Researcher: The target is a bacterial DUF2188 domain-containing protein. The site is a strand and the proline-rich tail that follows it, and the binder is a 78-residue minibinder.

Target sequence: MSGKNQWVVRNGDKWGVRGEGNDRLTSVHDTQQEAFERARDIARNQGSEVLIQGEDGKIRERNSYGKDPFPPPG

Starting binder: MSLNDFEVKKSVKRGKKEIRAFIRLKKGNKELKVRAIRPKDPNERYIEIHHVVNPDISNEEFLILKRLTKKEIYKLLQ

Computed backbone of the complex, before any changes:
Amino acid sequence: MSGKNQWVVRNGDKWGVRGEGNDRLTSVHDTQQEAFERARDIARNQGSEVLIQGEDGKIRERNSYGKDPFPPPG
Amino acid sequence: MSLNDFEVKKSVKRGKKEIRAFIRLKKGNKELKVRAIRPKDPNERYIEIHHVVNPDISNEEFLILKRLTKKEIYKLLQ
């Protein structure tokens, strides 16, 4: 079972990392890149995804870690 | 919707420790880039797949294209 997906979201003039379904940010960072690097580390450790939204609410990046086996099952 | 609706570029690089696959789909202003990394170490049983999508692709379209490109990624990574 993989852990929660990680969202990179704007937080005022900074950037936050939040586990999907959580009420609070896991961390706050000065830049989007710093927030992404933190989210990526979490997702790599627990086999989940990082989602980054643009200002329009659309997903701009989706990076999967540990959910895609190789060789494929079966 | 199908991959035939897009201009498709595919490539693979087979490195010392990993195989990297790339797919780019383009139709007008819509663009999706997919990058995947397969470790050659047999103990590493998962691949990483990264998607970068521009604003003209909706979330619903992205989910369809994600599924379709995943099939091609697995072929390239063989």
């Amino acid at each position: 079972m993989s852990g929660k997906n990680q969202w990179v979201v704007r937080n005022g003039d900074k950037w936050g990392v939040r586990g999907e379904g959580n009420d609070r940010l896991t961390s706050v960072h000065d830049t989007q890149q710093e927030a992404f690097e933190r989210a990526r580390d979490i997702a790599r450790n627990q086999g989940s995804e990082v989602l980054i939204q643009g200002e329009d609410g659309k997903i701009r990046e989706r990076n999967s870690y540990g959910k895609d086996p190789f060789p494929p099952p079966g | 919707m199908s991959l035939n609706d897009f201009e498709v570029k595919k490539s693979v690089k087979r490195g010392k420790k990993e195989i990297r696959a790339f797919i780019r789909l383009k139709k007008g202003n819509k663009e999706l880039k997919v990058r995947a990394i397969r470790p050659k170490d047999p103990n590493e049983r998962y691949i990483e797949i990264h998607h970068v999508v521009n604003p003209d692709i909706s979330n619903e379209e992205f989910l369809i294209l994600k599924r379709l490109t995943k099939k091609e990624i697995y072929k390239l990574l063989q």

Modeller: The binder pairs its fourth strand with that target strand and lays its helix alongside. Every structure and change in binding here is computed, not measured. Each variant is compared with the reference, the best design so far.

Researcher: Binder Ile49 pairs backbones with target Ser64 and touches Asp68. Binder Lys66 forms a salt bridge with target Glu49 beside Arg62, and binder Tyr74 meets target Pro69, Phe70 and Pro72. With I49Y, K66E and Y74F, does the binder hold on any differently?

Modeller: Yes, it is predicted to lose hold. No reliable pose emerges, so I cannot separate the effects of added bulk, reversed charge and a missing hydroxyl.

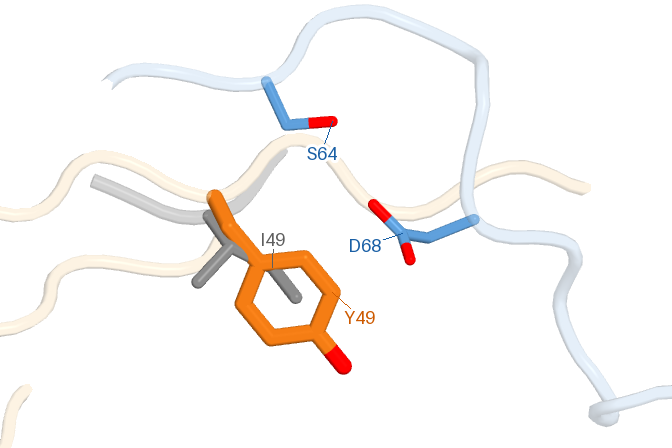
I49Y, with the old side chain gray, the new one orange, and target Ser64 and Asp68 blue. In every panel, a dashed line is a polar contact in that particular model; the discussion ignores those that don't recur across predictions.

Researcher: In the binder's loop, Arg45 pairs backbones with target Phe70, and Tyr46 rests on target Gly66, Asp68 and Pro69. Binder His51 hydrogen-bonds to target Arg62. Is complex formation favoured or disfavoured by R45M, Y46W and H51R?

Modeller: Disfavoured, in the prediction, with the binder's placement uncertain. An arginine near target Arg62 might be repelled, but that mutation is not isolated.

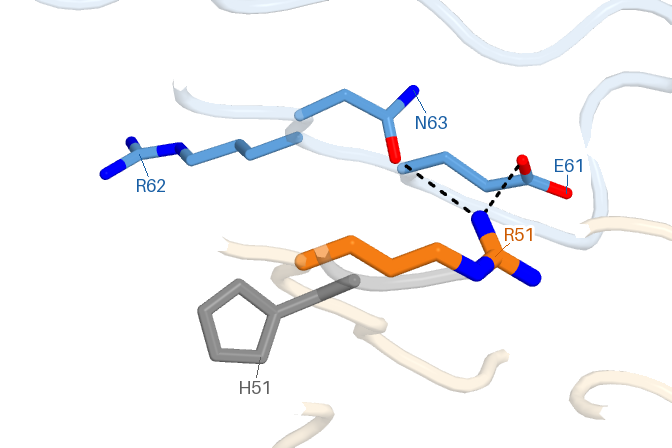
H51R beside target Glu61, Arg62 and Asn63.

Researcher: Could I49T alone, at the strand position facing target Ser64 and Asp68, cost the binder some grip?

Modeller: Yes, the modelled grip loosens. There is no dependable structure, but threonine is smaller and more polar, so it may pack less well than isoleucine.

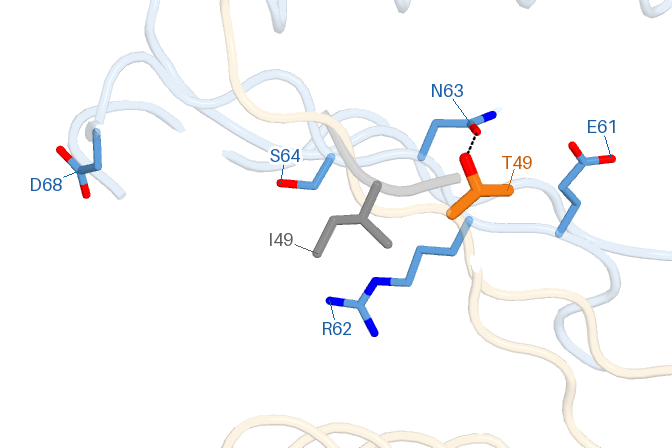
I49T with target Glu61 through Ser64, and Asp68.

Researcher: On the same strand, binder Glu48 makes a salt bridge with target Arg44 and leans on Tyr65. Is the E48N variant a stronger or weaker binder than the reference?

Modeller: Weaker, as predicted. Its contacts are unresolved, though a neutral amide cannot keep the salt bridge, which may be the cost.

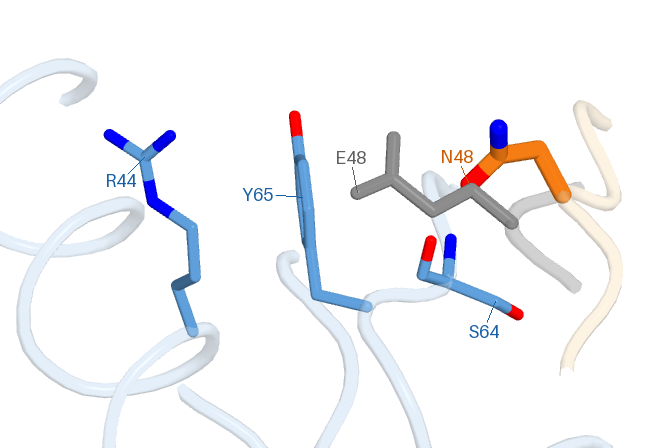
E48N near target Arg44, Ser64 and Tyr65.

Researcher: In the helix, binder Asn59 hydrogen-bonds to the backbone of target Ile59. What does N59D do to affinity?

Modeller: It lowers the predicted affinity. Aspartate adds a negative charge in a similar shape, but without a trustworthy pose the cause is unclear.

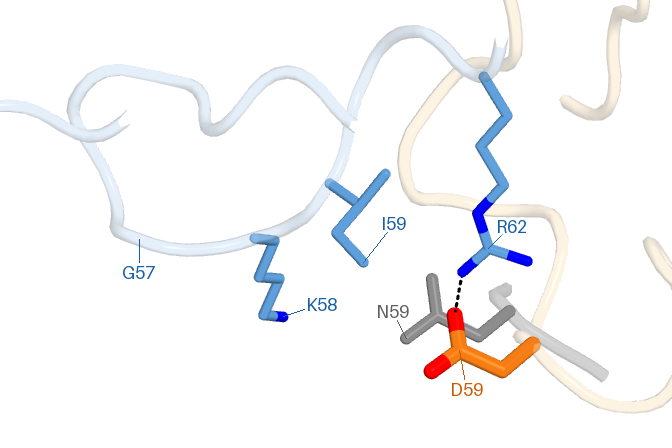
N59D with target Gly57, Lys58, Ile59 and Arg62.

Researcher: Binder Pro55, in a loop, touches target Lys58 and Arg60, while binder Arg45 and Tyr74 engage the tail around target Phe70. If we swap in R45L, P55W and Y74H, does the hold change?

Modeller: Yes, the computed hold weakens. The variant has no settled placement, and any of the three could be responsible.

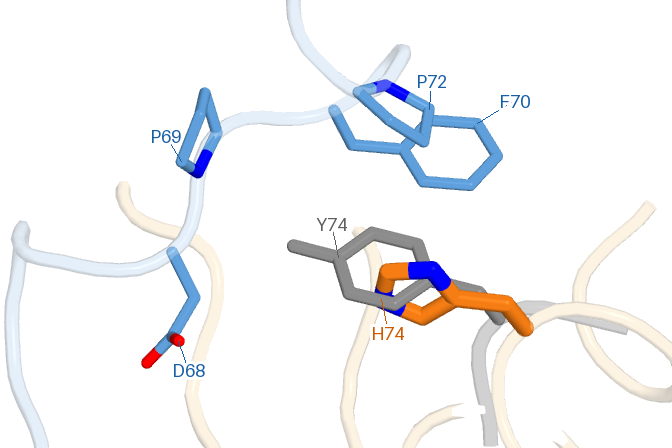
Y74H, with the variant laid onto the earlier design's pose, near target Asp68, Pro69, Phe70 and Pro72.

Researcher: Binder Glu48 and Lys66 form salt bridges with target Arg44 and Glu49, and binder Asn59 bonds to target Ile59. Do E48N, N59D and K66T together favour or disfavour complex formation?

Modeller: They favour it greatly in the prediction, and this variant becomes the reference. Binder Asn48 hydrogen-bonds to target Asn63 and the Ser64 backbone. Binder Asp59 keeps the bond to target Ile59 and also nestles against it, binder Thr66 rests on target Arg62, and binder Arg38 gains a salt bridge with target Asp68.

Removing a positive charge beside target Arg62 plausibly helps. Still, E48N and N59D each lose alone and K66T is not isolated, so the gain belongs to the combination.

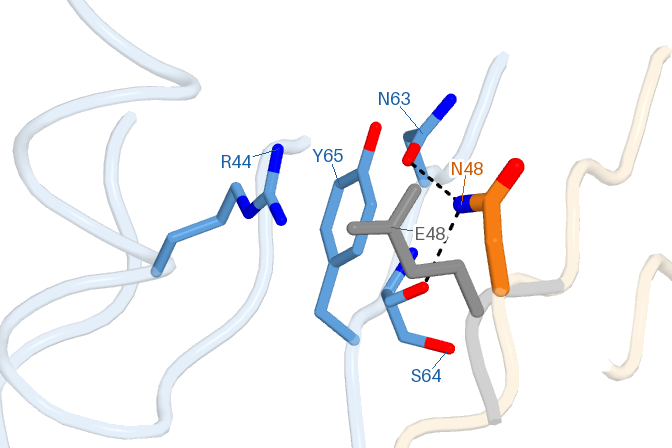
E48N among target Arg44, Asn63, Ser64 and Tyr65.

Researcher: Binder Arg38, on the third strand, now contacts target Asp68, Phe70 and Pro71. Binder His50 bonds to target Glu61, and binder Asp59 to target Ile59. Could R38V, H50N and D59P cost some grip?

Modeller: Yes, the predicted grip loosens sharply, and no clear pose remains. Valine cannot form the salt bridge and proline has no polar side chain, so several losses may add up.

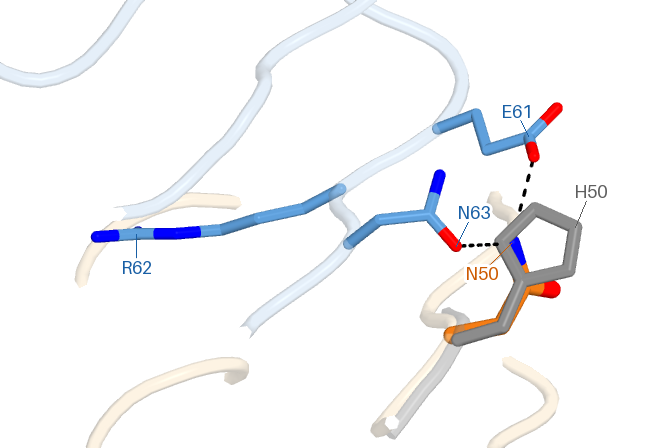
H50N facing target Glu61, Arg62 and Asn63.

Researcher: From the helix, binder Phe62 lies against target Ile59, Glu61 and Arg62. Is the F62W variant stronger or weaker than the reference?

Modeller: Much weaker, by prediction. Its placement is uncertain, but the larger indole may not fit where the phenyl ring sits.

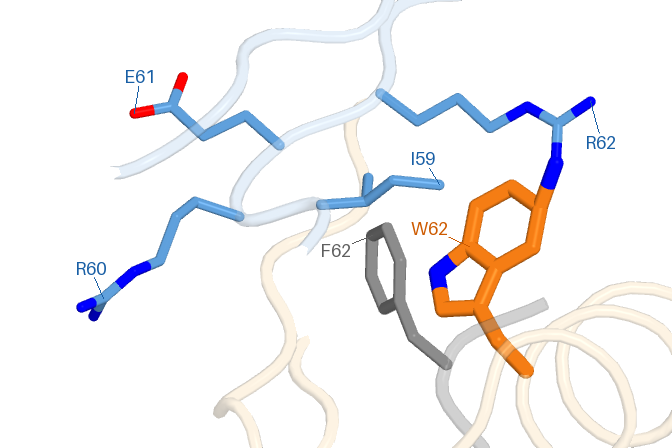
F62W beside target Ile59 through Arg62.

Researcher: Binder Val53, on the pairing strand, meets target Arg60 through both backbone and side chain. What does V53A do to affinity?

Modeller: It raises the computed affinity and is carried forward. Alanine keeps the backbone bond but gives up the side-chain contact. Binder Pro55 gains a bond to target Lys58, binder Phe62 reaches target Arg60, and binder Lys70 bonds to target Ser64, while binder Asn48 loses its hydrogen bonds to the target. A smaller residue may let the interface settle differently.

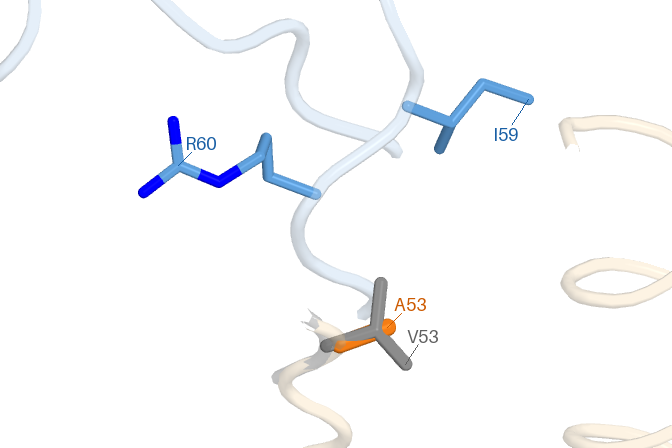
V53A with target Ile59 and Arg60.

Researcher: Binder His51 now contacts target Arg62 only through backbone pairing. With H51F, does the binder hold on any differently?

Modeller: Yes, it is predicted to hold on better, and H51F joins the reference. The backbone bond stays and the ring now lies against target Arg62. An aromatic face probably suits arginine's long chain and flat, charged tip.

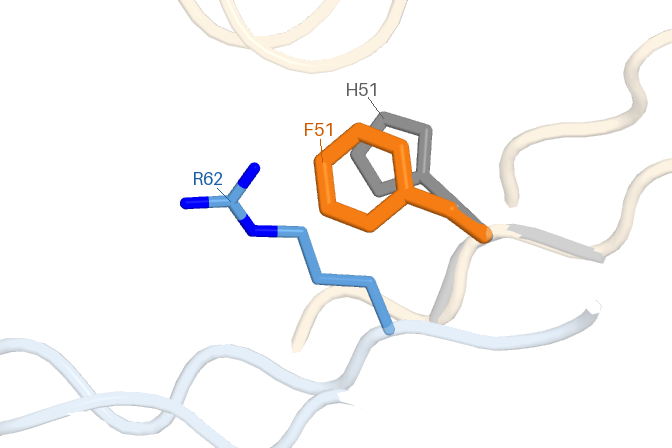
H51F next to target Arg62.

Researcher: Binder Pro55 touches target Lys58 and Arg60. At the binder's end, Leu77 has no stable contact and Gln78 touches target Phe70. Is complex formation favoured or disfavoured by P55A, L77P and Q78K?

Modeller: Strongly disfavoured, as modelled. The pose shifts, none of the new residues keeps a steady contact, and binder Arg38 and Lys40 lose contacts with the target's tail. Losing a proline may loosen the loop, while adding one may distort the helix end.

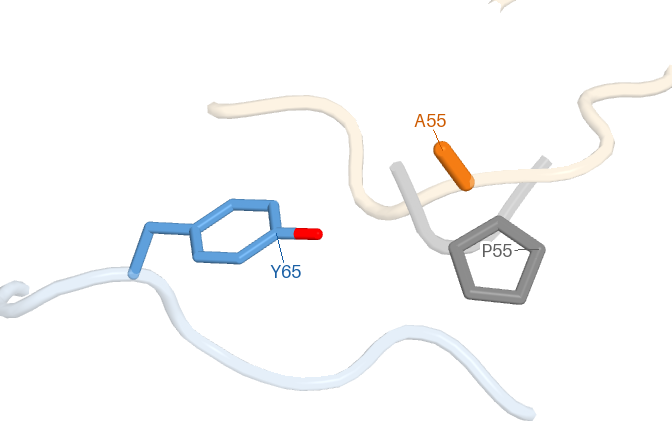
P55A, with the old binder laid onto the new pose and target Tyr65 drawn.

Researcher: Binder Ile47 pairs with target Gly66 and touches Asp68, binder Ile49 pairs with target Ser64, and binder Val52 only grazes target Arg60 and Glu61. Could I47M, I49M and V52P cost some grip?

Modeller: Yes, the expected grip is far looser. Both methionines keep the backbone bonds, and binder Asp59 gains a salt bridge with target Lys58, but binder Arg38, Lys40 and Arg45 lose tail contacts. Proline may strain the strand, or flexible methionines may brace it less well.

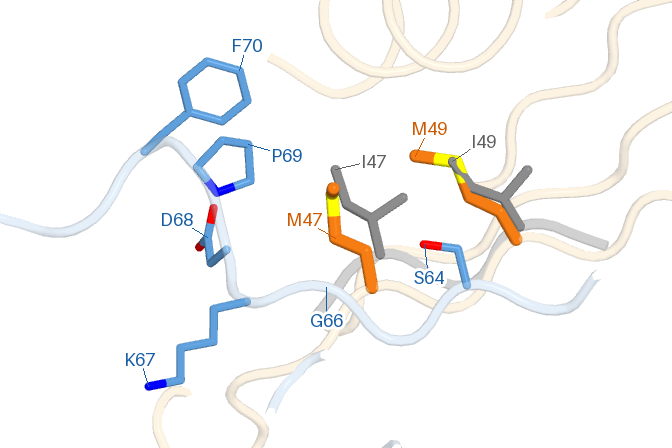
I47M and I49M along target Ser64 and Gly66 through Phe70.

Researcher: Binder Thr66 both hydrogen-bonds to target Arg62 and rests against it. Is the T66N variant a stronger or weaker binder?

Modeller: Far weaker, in the prediction. Asparagine scarcely reaches that arginine. Being neutral and polar seems insufficient here; threonine's hydroxyl and branched shape probably provide the fit.

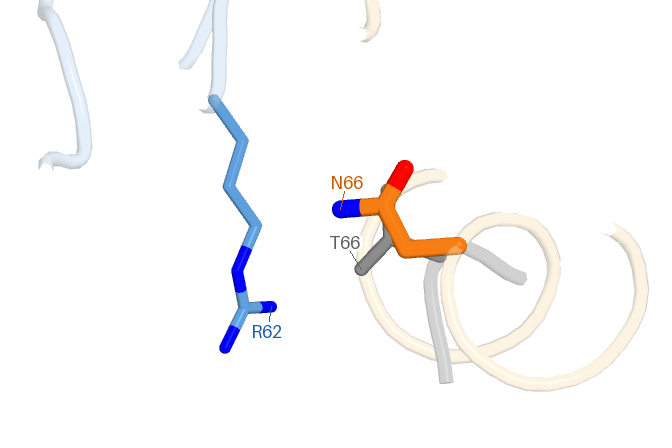
T66N beside target Arg62.

Researcher: Binder Arg38 and Arg45 both form salt bridges with target Asp68 and bond to the tail's backbone, while binder Pro55 sits on target Arg60. What do R38K, R45S and P55E do to affinity?

Modeller: They lower the predicted affinity greatly. Binder Lys38 keeps only the salt bridge, and binder Ser45 only a backbone bond to target Asp68. Binder Glu55 hardly meets target Lys58 or Arg60. Arginine may offer reach and hydrogen bonds beyond its charge, though the lost proline could matter as much.

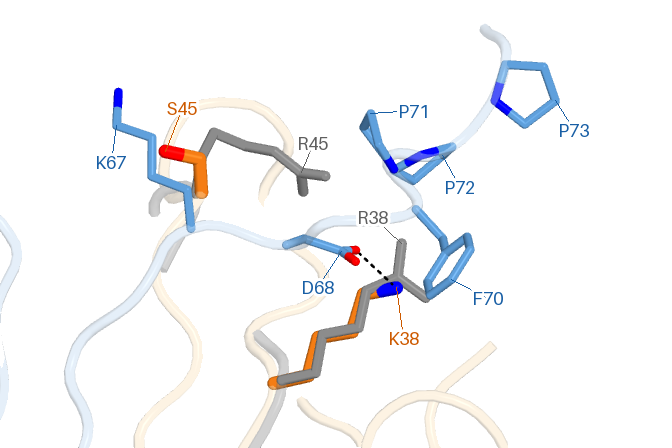
R45S and R38K with target Lys67, Asp68 and Phe70 through Pro73.

Researcher: Binder Phe62 now spans target Ile59 through Arg62. If we swap in F62N, does the hold change?

Modeller: Yes, the binder is predicted to lose much of its hold, with no reliable pose. A small amide probably cannot cover that surface. Since tryptophan also loses, both size and nonpolar character seem to matter.

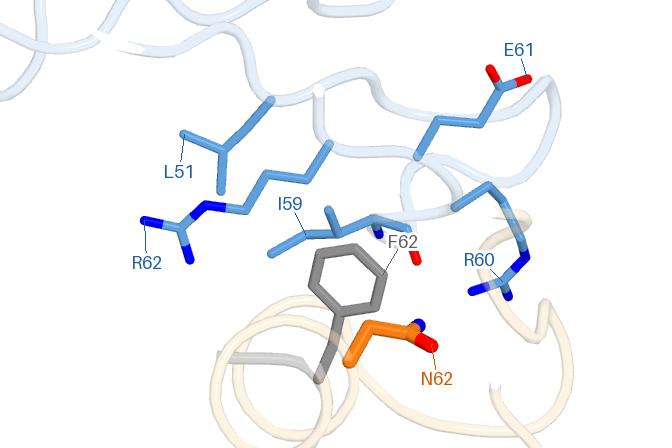
F62N, with the variant laid onto the earlier design's pose, near target Leu51 and Ile59 through Arg62.

Researcher: Which design comes out best overall?

Modeller: The one carrying E48N, H51F, V53A, N59D and K66T. It is predicted to bind far better than the start, with a confidently modelled interface.

Final binder: MSLNDFEVKKSVKRGKKEIRAFIRLKKGNKELKVRAIRPKDPNERYINIHFVANPDISDEEFLILTRLTKKEIYKLLQ

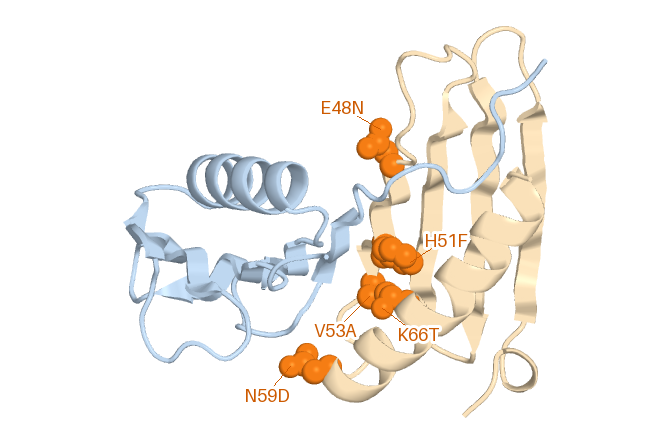
The whole final complex, with the target pale blue, the binder pale orange and side chains that differ from the start as orange spheres.

Researcher: What does this target want from a binder?

Modeller: The predictions favour backbone pairing from binder positions 47, 49, 51 and 53 to target Gly66, Ser64, Arg62 and Arg60. Along that stretch of the binder, they favour keeping Ile47 and Ile49, with aromatic Phe51 and small Ala53.

Target Arg62 is best surrounded by uncharged, close-fitting side chains: binder Phe51, Phe62 and Thr66. Nearby, binder Pro55 and Asp59 engage target Lys58 through Arg60, although binder Asp59 and Asn48 are favoured only as a set with Thr66. At the tail, binder Arg38 and Arg45 supply long, positive side chains for target Asp68, and binder Tyr74 covers target Pro69 and Phe70.

In the binder, the predictions argue against threonine at 49, tryptophan or asparagine at 62, and asparagine at 66. Less certainly, because those mutations come in groups, they also argue against replacing Pro55 or the two arginines, and against putting proline into the pairing strand or helix.